# Antibody recognition of a ketosteroid isomerase-related protein

The target is a ketosteroid isomerase-related protein from Actinomycetes.

Target sequence: MSAIRTTITPADVAHRWAAAWSAPTPDAFVDLYAEDGEYFDVTFGVRRRGHDLIATRHRLWHAAVSDCGMTVDDVHTGDGFVVVEVTGRGTFSGDDLGGGKMKATGKPFSGRSVAVLVLNPELEIVSCREYYDRAVMPGGAATPFGE

Starting antibody Fv, each chain numbered sequentially: VH: EVKLHQSGAELVNPGASVKISCKAPGYTRKKQIIEWVKQRPGHGLEWIGEIDIKDGATNYNEKFKDKATFTADTSSNTAYMQLSSLTSDDSAVYYCAKPLLTYWGQGTTVTVSS VL: DIELTQSPSSMYASLGERVTITCKASQDVNKHLNWFQQKPGKSPKTLIYHASWLADGVPSRFSGSGSGQDYSLIISSLEFEDMGIYYCLQLNDTTATFGGGTKLELK

Structure prediction before any mutation:
């Protein structure tokens, strides 16, 4: 009748975090965070604390990027945290990003990112720091490095 | 500081009922689960069950299904446990705790008179 | 229900000694295992959650380890304030269960 407690692992949180970016609404994404949790987009230098602001980040992303998805490349667990390596994909076809500084290209992109997820005892995300190359995402394709 | 505050000690007659409260601070989470634990002298700790204050969902240890009833008042962030048909075996300290028993209330002593 | 067997049930140890308390589960609990300390007349205090994560405010001489069915609580150098009863708890099942406790006394 009721299923209050889950038996998920820290690695399960990482997989759910990546999958929730693909969901059309922010519910699954914000539900992973503690109510006072923080999402820090390190590349843009933007912090969003609390479910309302974290939901706004998800909505802005989906308003800019159609068919977005994120696949997990690797997961590394430690005491109180998880690191997830992901490949993000989508088409930058909607709203501009970065307060209008990054214009929608209409083109598909694919890029790698890394997120550090700090977890509380209930395995909620209290802090997420996401690192990625702005030149690649959004609006770029993966660019081979010379040499 | 985040603490759980429980109601005071109870001295009750056999066959009666008692209701213990556990006030949780804050109303900021989508889930707010309270765990209930029994400790009789010489018997260690027994998990009674849990309740989500936000939606009233419950999960009972089968041993206590006919003894304990959980309720909650979402507006006051307070969980309640009612113990019914009290016997001397119900004389114990009862704790509430946060999910995964990460933080414990101060305990409520229930004494069933002989 | 998942049974937890703590060993030893009681022990004596000297100040500065390394102390190890074990908790064996009847089935895999997937690191959903917490450790508590209880002193007489006090509420239990959480030491370790998720097998190895040290709770806030707990001295670094405490540590936890283990996986599957076998878990340990370790005190690297015993202090006088560490006397009390230690419990493990599994939360992998819909019914949570405690170990029987380990009483730690000064030799």
């Amino acid at each position: 009748m009721s299923a209050i407690r889950t038996t998920i692992t820290p690695a399960d949180v990482a997989h759910r975090w990546a999958a929730a970016w693909s969901a059309p609404t922010p519910d699954a994404f914000v539900d992973l965070y503690a109510e006072d949790g923080e999402y820090f987009d390190v590349t843009f230098g933007v912090r969003r604390r609390g479910h309302d602001l974290i939901a706004t980040r998800h909505r802005l992303w989906h308003a800019a990027v159609s068919d977005c998805g994120m696949t997990v490349d690797d997961v590394h667990t430690g005491d109180g945290f998880v690191v997830v390596e992901v490949t993000g994909r989508g088409t930058f076809s909607g709203d501009d990003l970065g307060g209008g500084k990054m214009k929608a290209t209409g083109k598909p992109f694919s890029g790698r990112s890394v997120a550090v997820l700090v977890l509380n005892p209930e395995l909620e995300i209290v802090s997420c720091r996401e690192y990625y190359d702005r030149a690649v995402m959004p609006g770029g394709a993966a660019t081979p490095f010379g040499e | 500081e985040v603490k759980l505050h429980q109601s005071g000690a109870e001295l009750v007659n056999p066959g009666a009922s008692v209701k213990i409260s556990c006030k949780a601070p804050g109303y900021t989470r989508k889930k707010q689960i309270i765990e209930w634990v029994k400790q009789r002298p010489g018997h260690g700790l027994e998990w009674i069950g849990e309740i989500d204050i936000k939606d009233g969902a419950t999960n009972y240890n089968e041993k206590f299904k006919d003894k304990a009833t959980f309720t909650a008042d979402t507006s006051s962030n307070t969980a309640y446990m009612q113990l019914s048909s009290l016997t001397s075996d119900d004389s114990a300290v009862y704790y509430c705790a946060k999910p995964l028993l990460t933080y414990w209330g101060q305990g409520t002593t229930v004494t069933v008179s002989s | 229900d998942i049974e937890l067997t703590q060993s030893p049930s009681s022990m004596y140890a000297s100040l500065g000694e390394r102390v190890t308390i074990t908790c064996k589960a009847s089935q895999d609990v997937n690191k959903h295992l917490n450790w508590f300390q209880q002193k007489p007349g006090k509420s239990p205090k959480t030491l370790i959650y998720h097998a190895s994560w040290l709770a806030d405010g707990v001295p670094s001489r405490f540590s936890g380890s283990g996986s599957g069915q076998d878990y340990s609580l370790i005190i690297s150098s015993l202090e006088f304030e560490d006397m009390g009863i230690y419990y493990c708890l599994q939360l992998n099942d819909t019914t949570a269960t405690f170990g029987g406790g380990t009483k730690l006394e000064l030799k």

Every structure and effect on binding described here comes from computational prediction, not from measurement.

## Design 1: heavy-chain P99G

Heavy-chain P99G, in CDR-H3, is expected to help binding. Proline only grazes target E122, and glycine is similarly peripheral to P121 and E122. The larger changes lie elsewhere: heavy-chain K30 takes over the salt bridge to target E124 from heavy-chain R29, and trades its own bridge to target D31 for a hydrogen bond to that residue's backbone. Heavy-chain I33 also reaches target R5. A smaller, more flexible residue may let the loops settle differently. This design becomes the baseline.

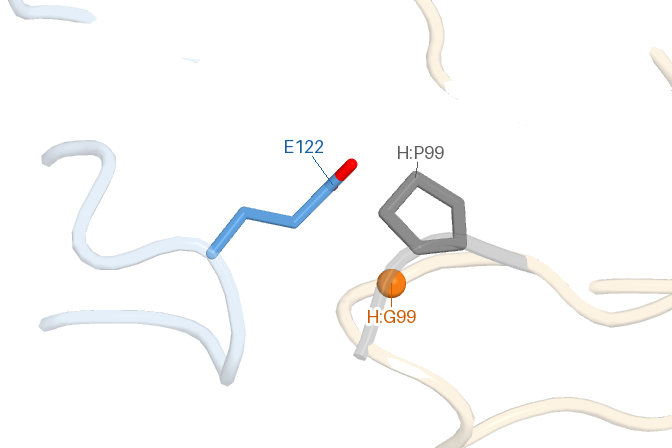
Heavy-chain P99G near target E122, with the old side chain in gray, the new one in orange and target residues in blue. Each close-up shows one of several predicted models, with close polar atoms joined by dashes; the discussion ignores those that don't recur across predictions.

## Design 2: heavy-chain Y27H

With heavy-chain Y27H, in CDR-H1, predicted binding is essentially unchanged. Both rings merely brush target E35, so there seems little to lose or gain by exchanging them. The baseline keeps tyrosine.

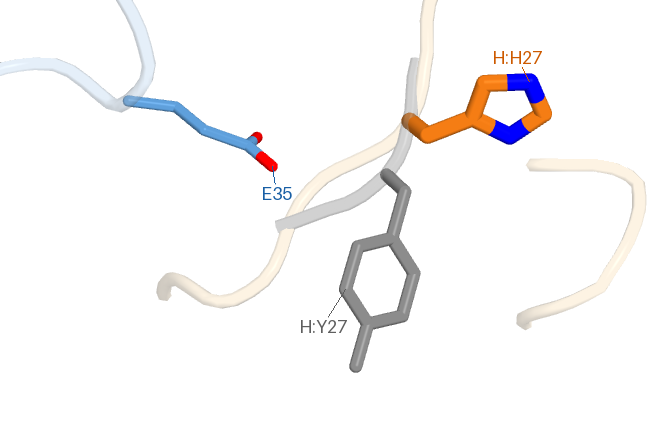
Heavy-chain Y27H beside target E35.

## Design 3: heavy-chain G99D

Heavy-chain G99D is expected to hurt severely. Glycine lies at the edge of target P121 and E122, whereas aspartate leaves the antibody without a reliable placement. Added bulk and a negative charge near E122 are plausible causes, though no new contacts are available to confirm them. Glycine stays.

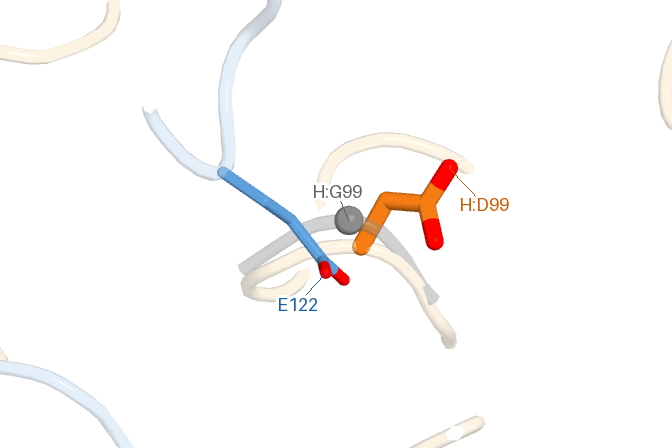
Heavy-chain G99D with target E122.

## Design 4: light-chain L91T

The CDR-L3 substitution light-chain L91T should hurt binding, according to the prediction. Leucine rests against target R5 and hydrogen-bonds to it through its backbone, while threonine makes no persistent contact. Arginine has a long hydrocarbon stem, which a short, polar side chain probably covers less well. Leucine is retained.

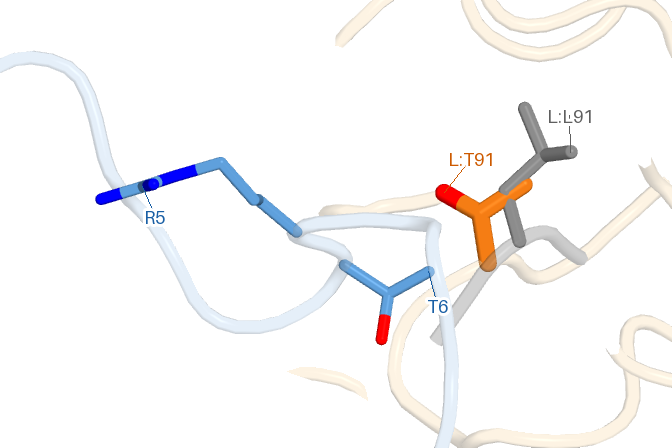
Light-chain L91T with target R5 and T6.

## Design 5: light-chain W53V

Light-chain W53V, in CDR-L2, is also expected to hurt. Tryptophan spans target P10, D79, G80, L119 and L123. Valine reaches only D79 and G80, abandoning the nonpolar part of the patch. A new hydrogen bond from the heavy-chain G99 backbone to target E122 apparently cannot compensate, and the baseline stands.

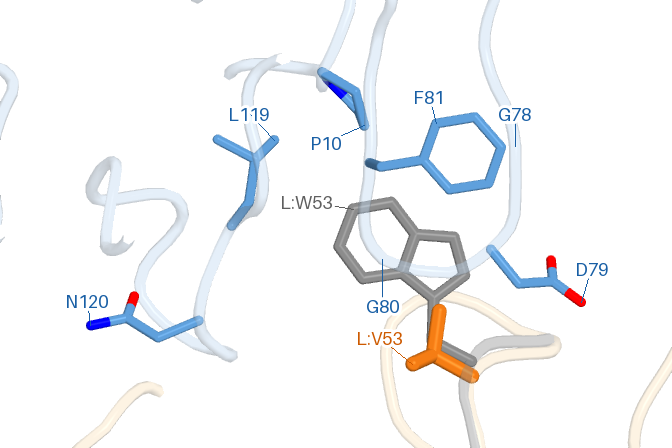
Light-chain W53V among target P10, D79, G80 and L119.

## Design 6: heavy-chain E50L

Introducing heavy-chain E50L into CDR-H2 is predicted to hurt binding. Glutamate lies against target I4 and R5 and forms a salt bridge with R5. Leucine touches A3 and R5 but cannot pair with the charge.

The surroundings rearrange too. Heavy-chain A57 and T58 engage target A3, and light-chain N92 gains a backbone hydrogen bond to R5, but light-chain L91 and D93 lose theirs and heavy-chain I33 leaves R5. The salt bridge may therefore help position this arginine for its other partners. Glutamate remains.

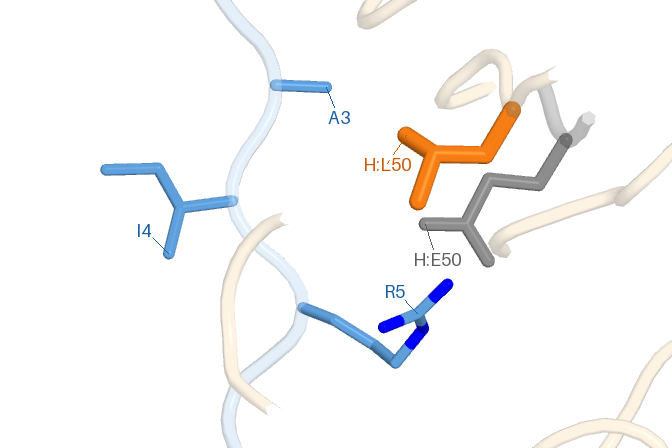
Heavy-chain E50L with target A3, I4 and R5.

## Design 7: heavy-chain L100Q

Heavy-chain L100Q, in CDR-H3, is expected to hurt. Leucine nestles against target R5 and E122, whereas glutamine only skims T6 and E122. Although both of leucine's partners are charged, their carbon stems seem to suit a nonpolar neighbor better than an amide. The substitution is dropped.

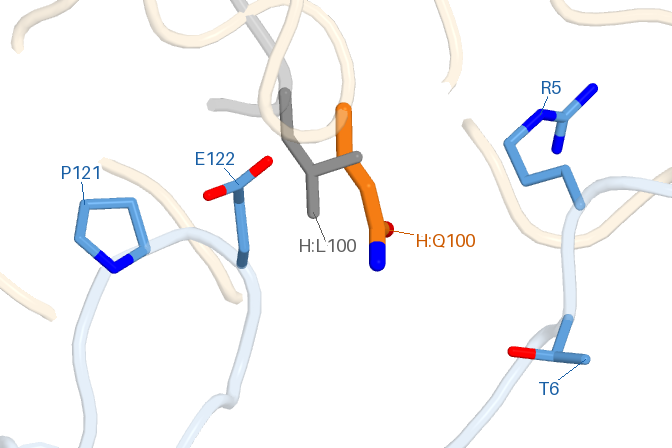
Heavy-chain L100Q among target R5, T6, P121 and E122.

## Design 8: heavy-chain K31P/I33W and light-chain H32N

Together, heavy-chain K31P/I33W and light-chain H32N are predicted to hurt binding. In CDR-H1, proline cannot supply the hydrogen bond that K31 donates to the target I4 backbone, and W33 contacts target S2 where isoleucine met R5. In CDR-L1, asparagine gives up histidine's contact with target T7 and only grazes I8. Heavy-chain E50 also loses contact with I4, and light-chain L91 its hydrogen bond to R5.

The hold on the target's N-terminal segment appears to loosen, but no single substitution can be blamed. None is kept.

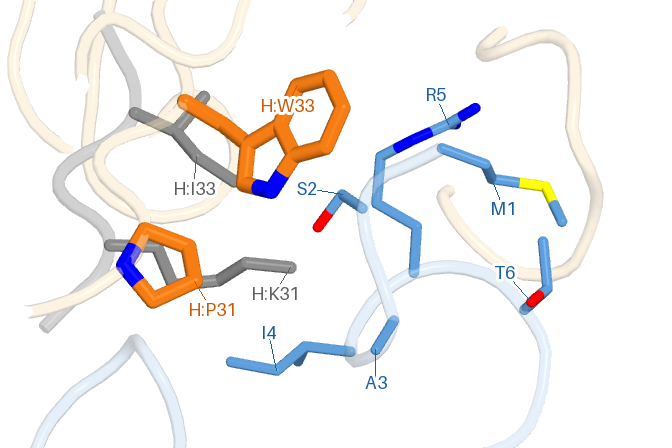
Heavy-chain K31P/I33W beside target residues M1 through T6.

## Design 9: heavy-chain I33G/Y103F and light-chain L91I

Heavy-chain I33G/Y103F with light-chain L91I is expected to hurt greatly. In the baseline, I33 and L91 both touch target R5, and Y103 in CDR-H3 meets target P121. The new design has no dependable bound arrangement. Removing one side chain beside R5 while reshaping another could undermine that site, but these effects cannot be separated from the loss of the tyrosine hydroxyl. The baseline is unchanged.

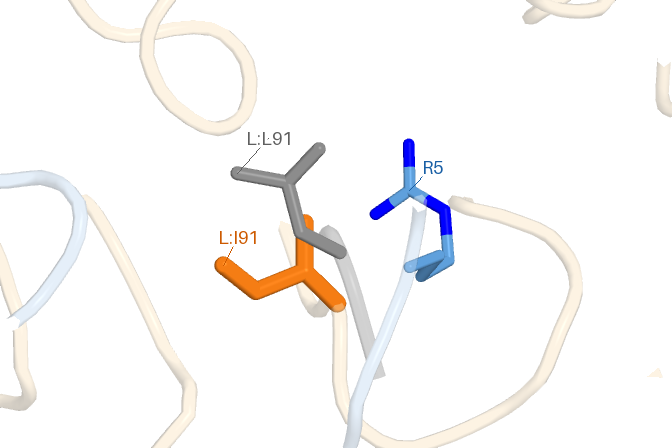
Light-chain L91I with target R5.

## Design 10: heavy-chain T58N/G99V and light-chain S52W

A large predicted loss follows heavy-chain T58N/G99V with light-chain S52W. Beforehand, T58 in CDR-H2 lightly touches target I4, G99 borders P121 and E122, and S52 in CDR-L2 hydrogen-bonds to D79. Afterward, the complex cannot be modelled with confidence. Crowding at position 99 would fit the preference for glycine over proline and aspartate, but replacing a small hydroxyl side chain with tryptophan could also be responsible. All three are discarded.

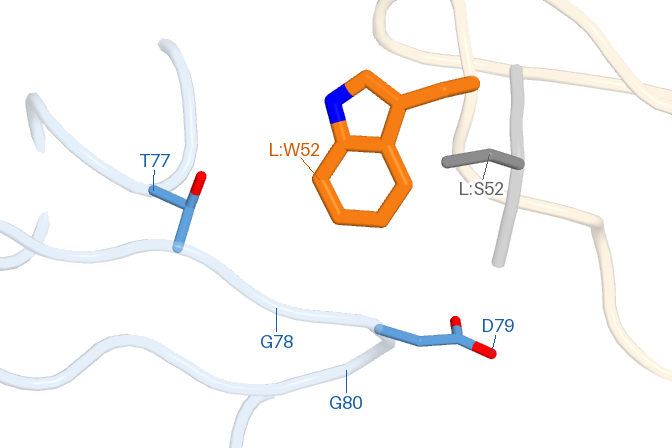
Light-chain S52W beside target T77, G78, D79 and G80.

## Design 11: light-chain H32K

Light-chain H32K is expected to help. Lysine preserves histidine's contact with target T7 and adds a hydrogen bond to the I8 backbone, although heavy-chain R29 loses a backbone hydrogen bond to target E35. A long, flexible donor may reach the exposed main chain more easily than histidine or the shorter asparagine of design 8. The substitution joins heavy-chain P99G in the baseline.

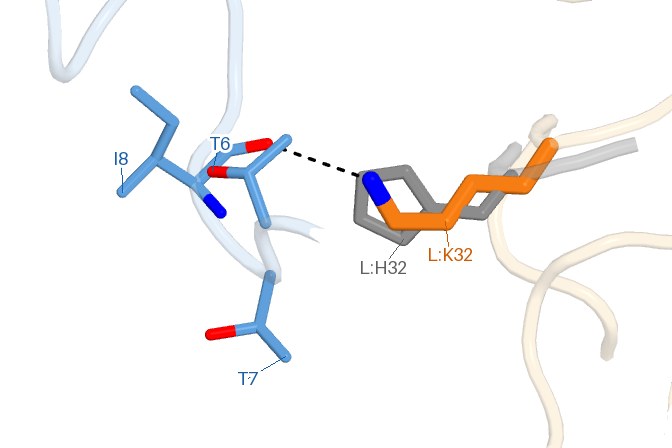
Light-chain H32K along target T6, T7 and I8.

## Design 12: heavy-chain A57K

Heavy-chain A57K, in CDR-H2, makes no appreciable difference to predicted binding. Alanine and lysine both lie against target I4, and the added charge finds no partner. The position seems to tolerate extra length without benefiting from it, and alanine stays.

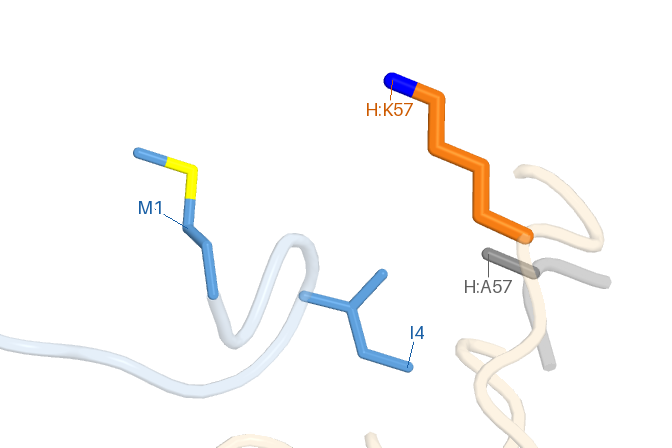
Heavy-chain A57K near target M1 and I4.

## Design 13: light-chain W53Y

Light-chain W53Y is expected to hurt badly. Tryptophan's broad contact with target P10, D79, G80, L119 and L123 gives way to a complex with no trustworthy orientation. Since valine also falls short, the patch probably favors the size and shape of the indole, and an aromatic ring alone is insufficient. The contacts do not explain why tyrosine fares worse than valine did. Tryptophan is retained.

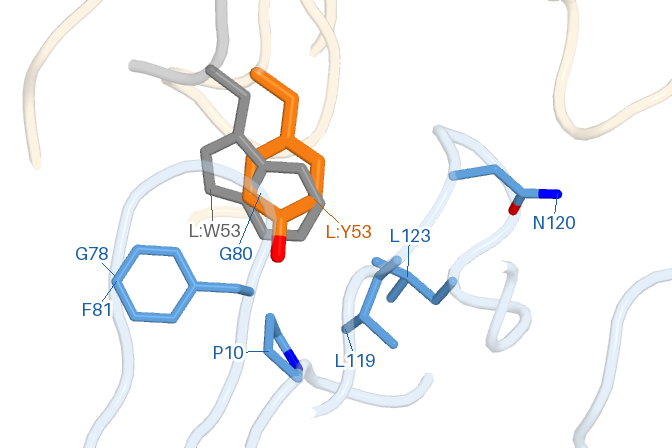
Light-chain W53Y among target P10, G80, L119 and L123.

## Design 14: heavy-chain Y27R/Q32N and light-chain S52T

The combination of heavy-chain Y27R/Q32N and light-chain S52T is predicted to help binding. Y27 has no lasting contact in the baseline, whereas arginine forms salt bridges with target E122 and E124. Heavy-chain position 32, also in CDR-H1, has no stable partner before or after, and threonine preserves serine's hydrogen bond to target D79. Nearby, heavy-chain T28 and R29 gain backbone hydrogen bonds to target E35, and R29 pairs with target D52.

Closer charge matching between CDR-H1 and this acidic surface is a likely explanation, although Y27R is never tested alone. All three substitutions enter the baseline.

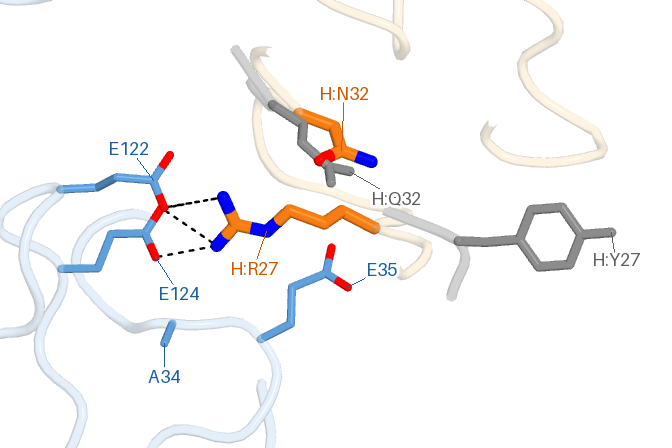
Heavy-chain Y27R/Q32N with target A34, E35, E122 and E124.

## Design 15: heavy-chain K30R

The conservative substitution heavy-chain K30R is expected to hurt. Lysine fits against target E35, H51 and E124, forming a salt bridge with E124 and a hydrogen bond to the D31 backbone. Arginine keeps its hold on E124, but bonds to the target Y33 backbone instead and loses E35 and H51. With the charge unchanged, the poorer fit of the broad guanidinium group is the likely cause. Lysine stays.

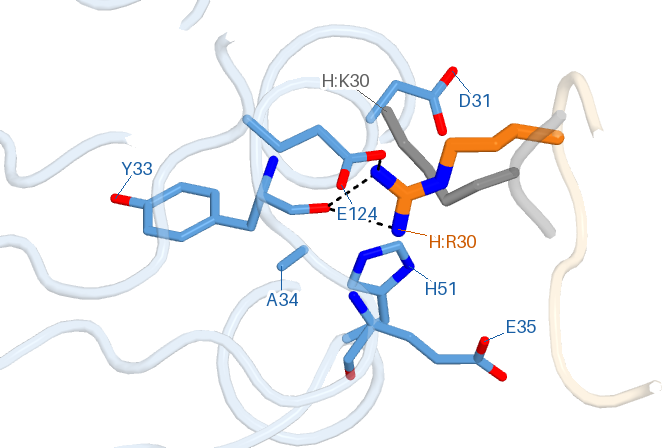
Heavy-chain K30R among target D31, Y33, E35, H51 and E124.

## Design 16: heavy-chain L100Q

On the current baseline, heavy-chain L100Q is again predicted to hurt. Leucine's close contact with target R5 and E122 is replaced by glancing contact with T6, P121 and E122. The same result in two backgrounds supports a local preference for leucine, which is kept.

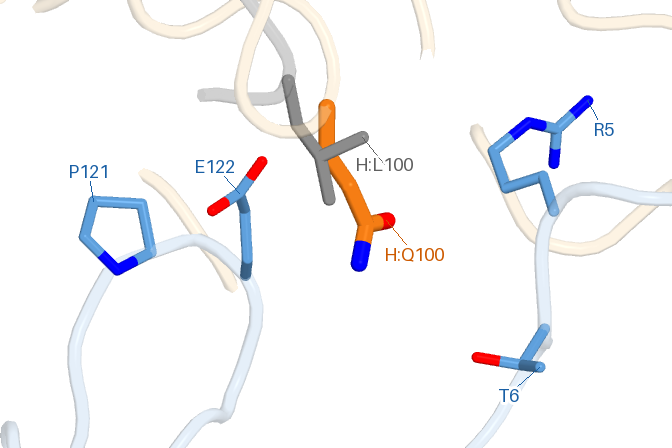
Heavy-chain L100Q with target R5, T6, P121 and E122.

## Design 17: heavy-chain R27K and light-chain Y49F/T52H

Heavy-chain R27K with light-chain Y49F/T52H is expected to hurt substantially. Lysine loses arginine's salt bridges to target E122 and E124 and merely brushes E35. Histidine loses threonine's hydrogen bond to target D79, while the framework residue F49 still meets target P121 as tyrosine did. In the heavy chain, K30 also loses contact with E35, L100 with E122 and Y103 with P121. The lost polar interactions may start this wider loosening, but individual contributions are unresolved. The baseline stands.

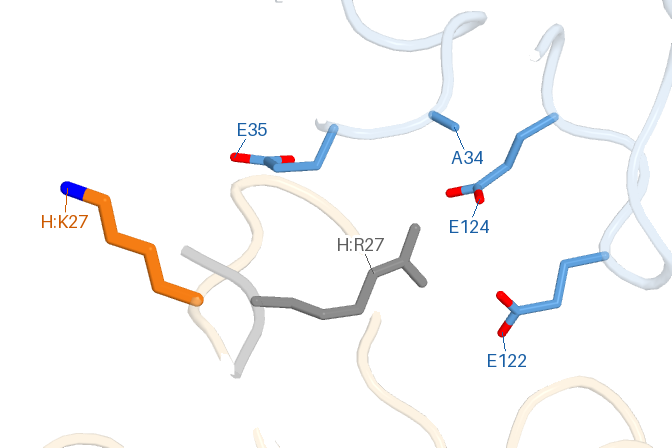
Heavy-chain R27K with target A34, E35, E122 and E124.

## The resulting antibody

The best design overall is design 14, carrying heavy-chain Y27R/Q32N/P99G and light-chain H32K/S52T. It is predicted to bind far better than the starting antibody, with moderate confidence in the modelled interface.

Its sequence: VH: EVKLHQSGAELVNPGASVKISCKAPGRTRKKNIIEWVKQRPGHGLEWIGEIDIKDGATNYNEKFKDKATFTADTSSNTAYMQLSSLTSDDSAVYYCAKGLLTYWGQGTTVTVSS VL: DIELTQSPSSMYASLGERVTITCKASQDVNKKLNWFQQKPGKSPKTLIYHATWLADGVPSRFSGSGSGQDYSLIISSLEFEDMGIYYCLQLNDTTATFGGGTKLELK

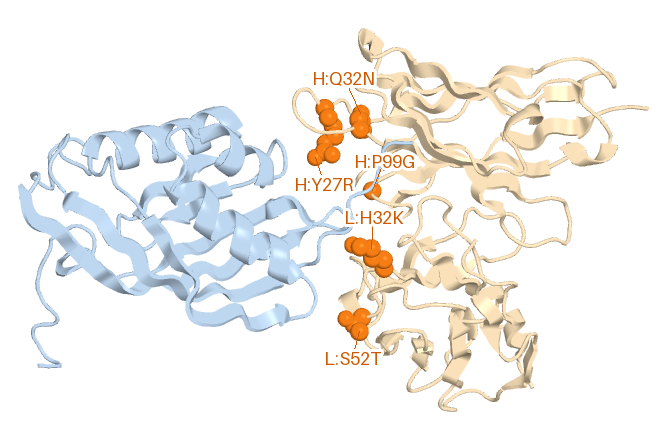
The final complex, with the target in pale blue, the antibody in pale orange and side chains that differ from the start as orange spheres.

## What the predictions favor

Along the target's N-terminal segment, the predictions favor surrounding R5 with an acid at heavy-chain 50, leucines at heavy-chain 100 and light-chain 91, and backbone hydrogen bonds from CDR-L3. Lysine suits light-chain 32 beside target T7, although its bond to I8 is not evident in the final model.

On the acidic surface formed by target E35, D52, E122 and E124, they favor a basic CDR-H1. Lysine is preferred to arginine at heavy-chain 30, and arginine at heavy-chain 27 is supported by combined substitutions only.

The patch around target P10, L119 and L123 favors tryptophan at light-chain 53. Beside it, serine or threonine at light-chain 52 can hydrogen-bond to target D79. Near target P121 and E122, glycine is the best residue tried at heavy-chain 99.

The changes to avoid are removing the acid beside R5, making the neighboring leucines polar, shrinking the tryptophan, and placing aspartate at heavy-chain 99. Even a substitution that preserves charge or aromaticity can weaken predicted binding at these sites.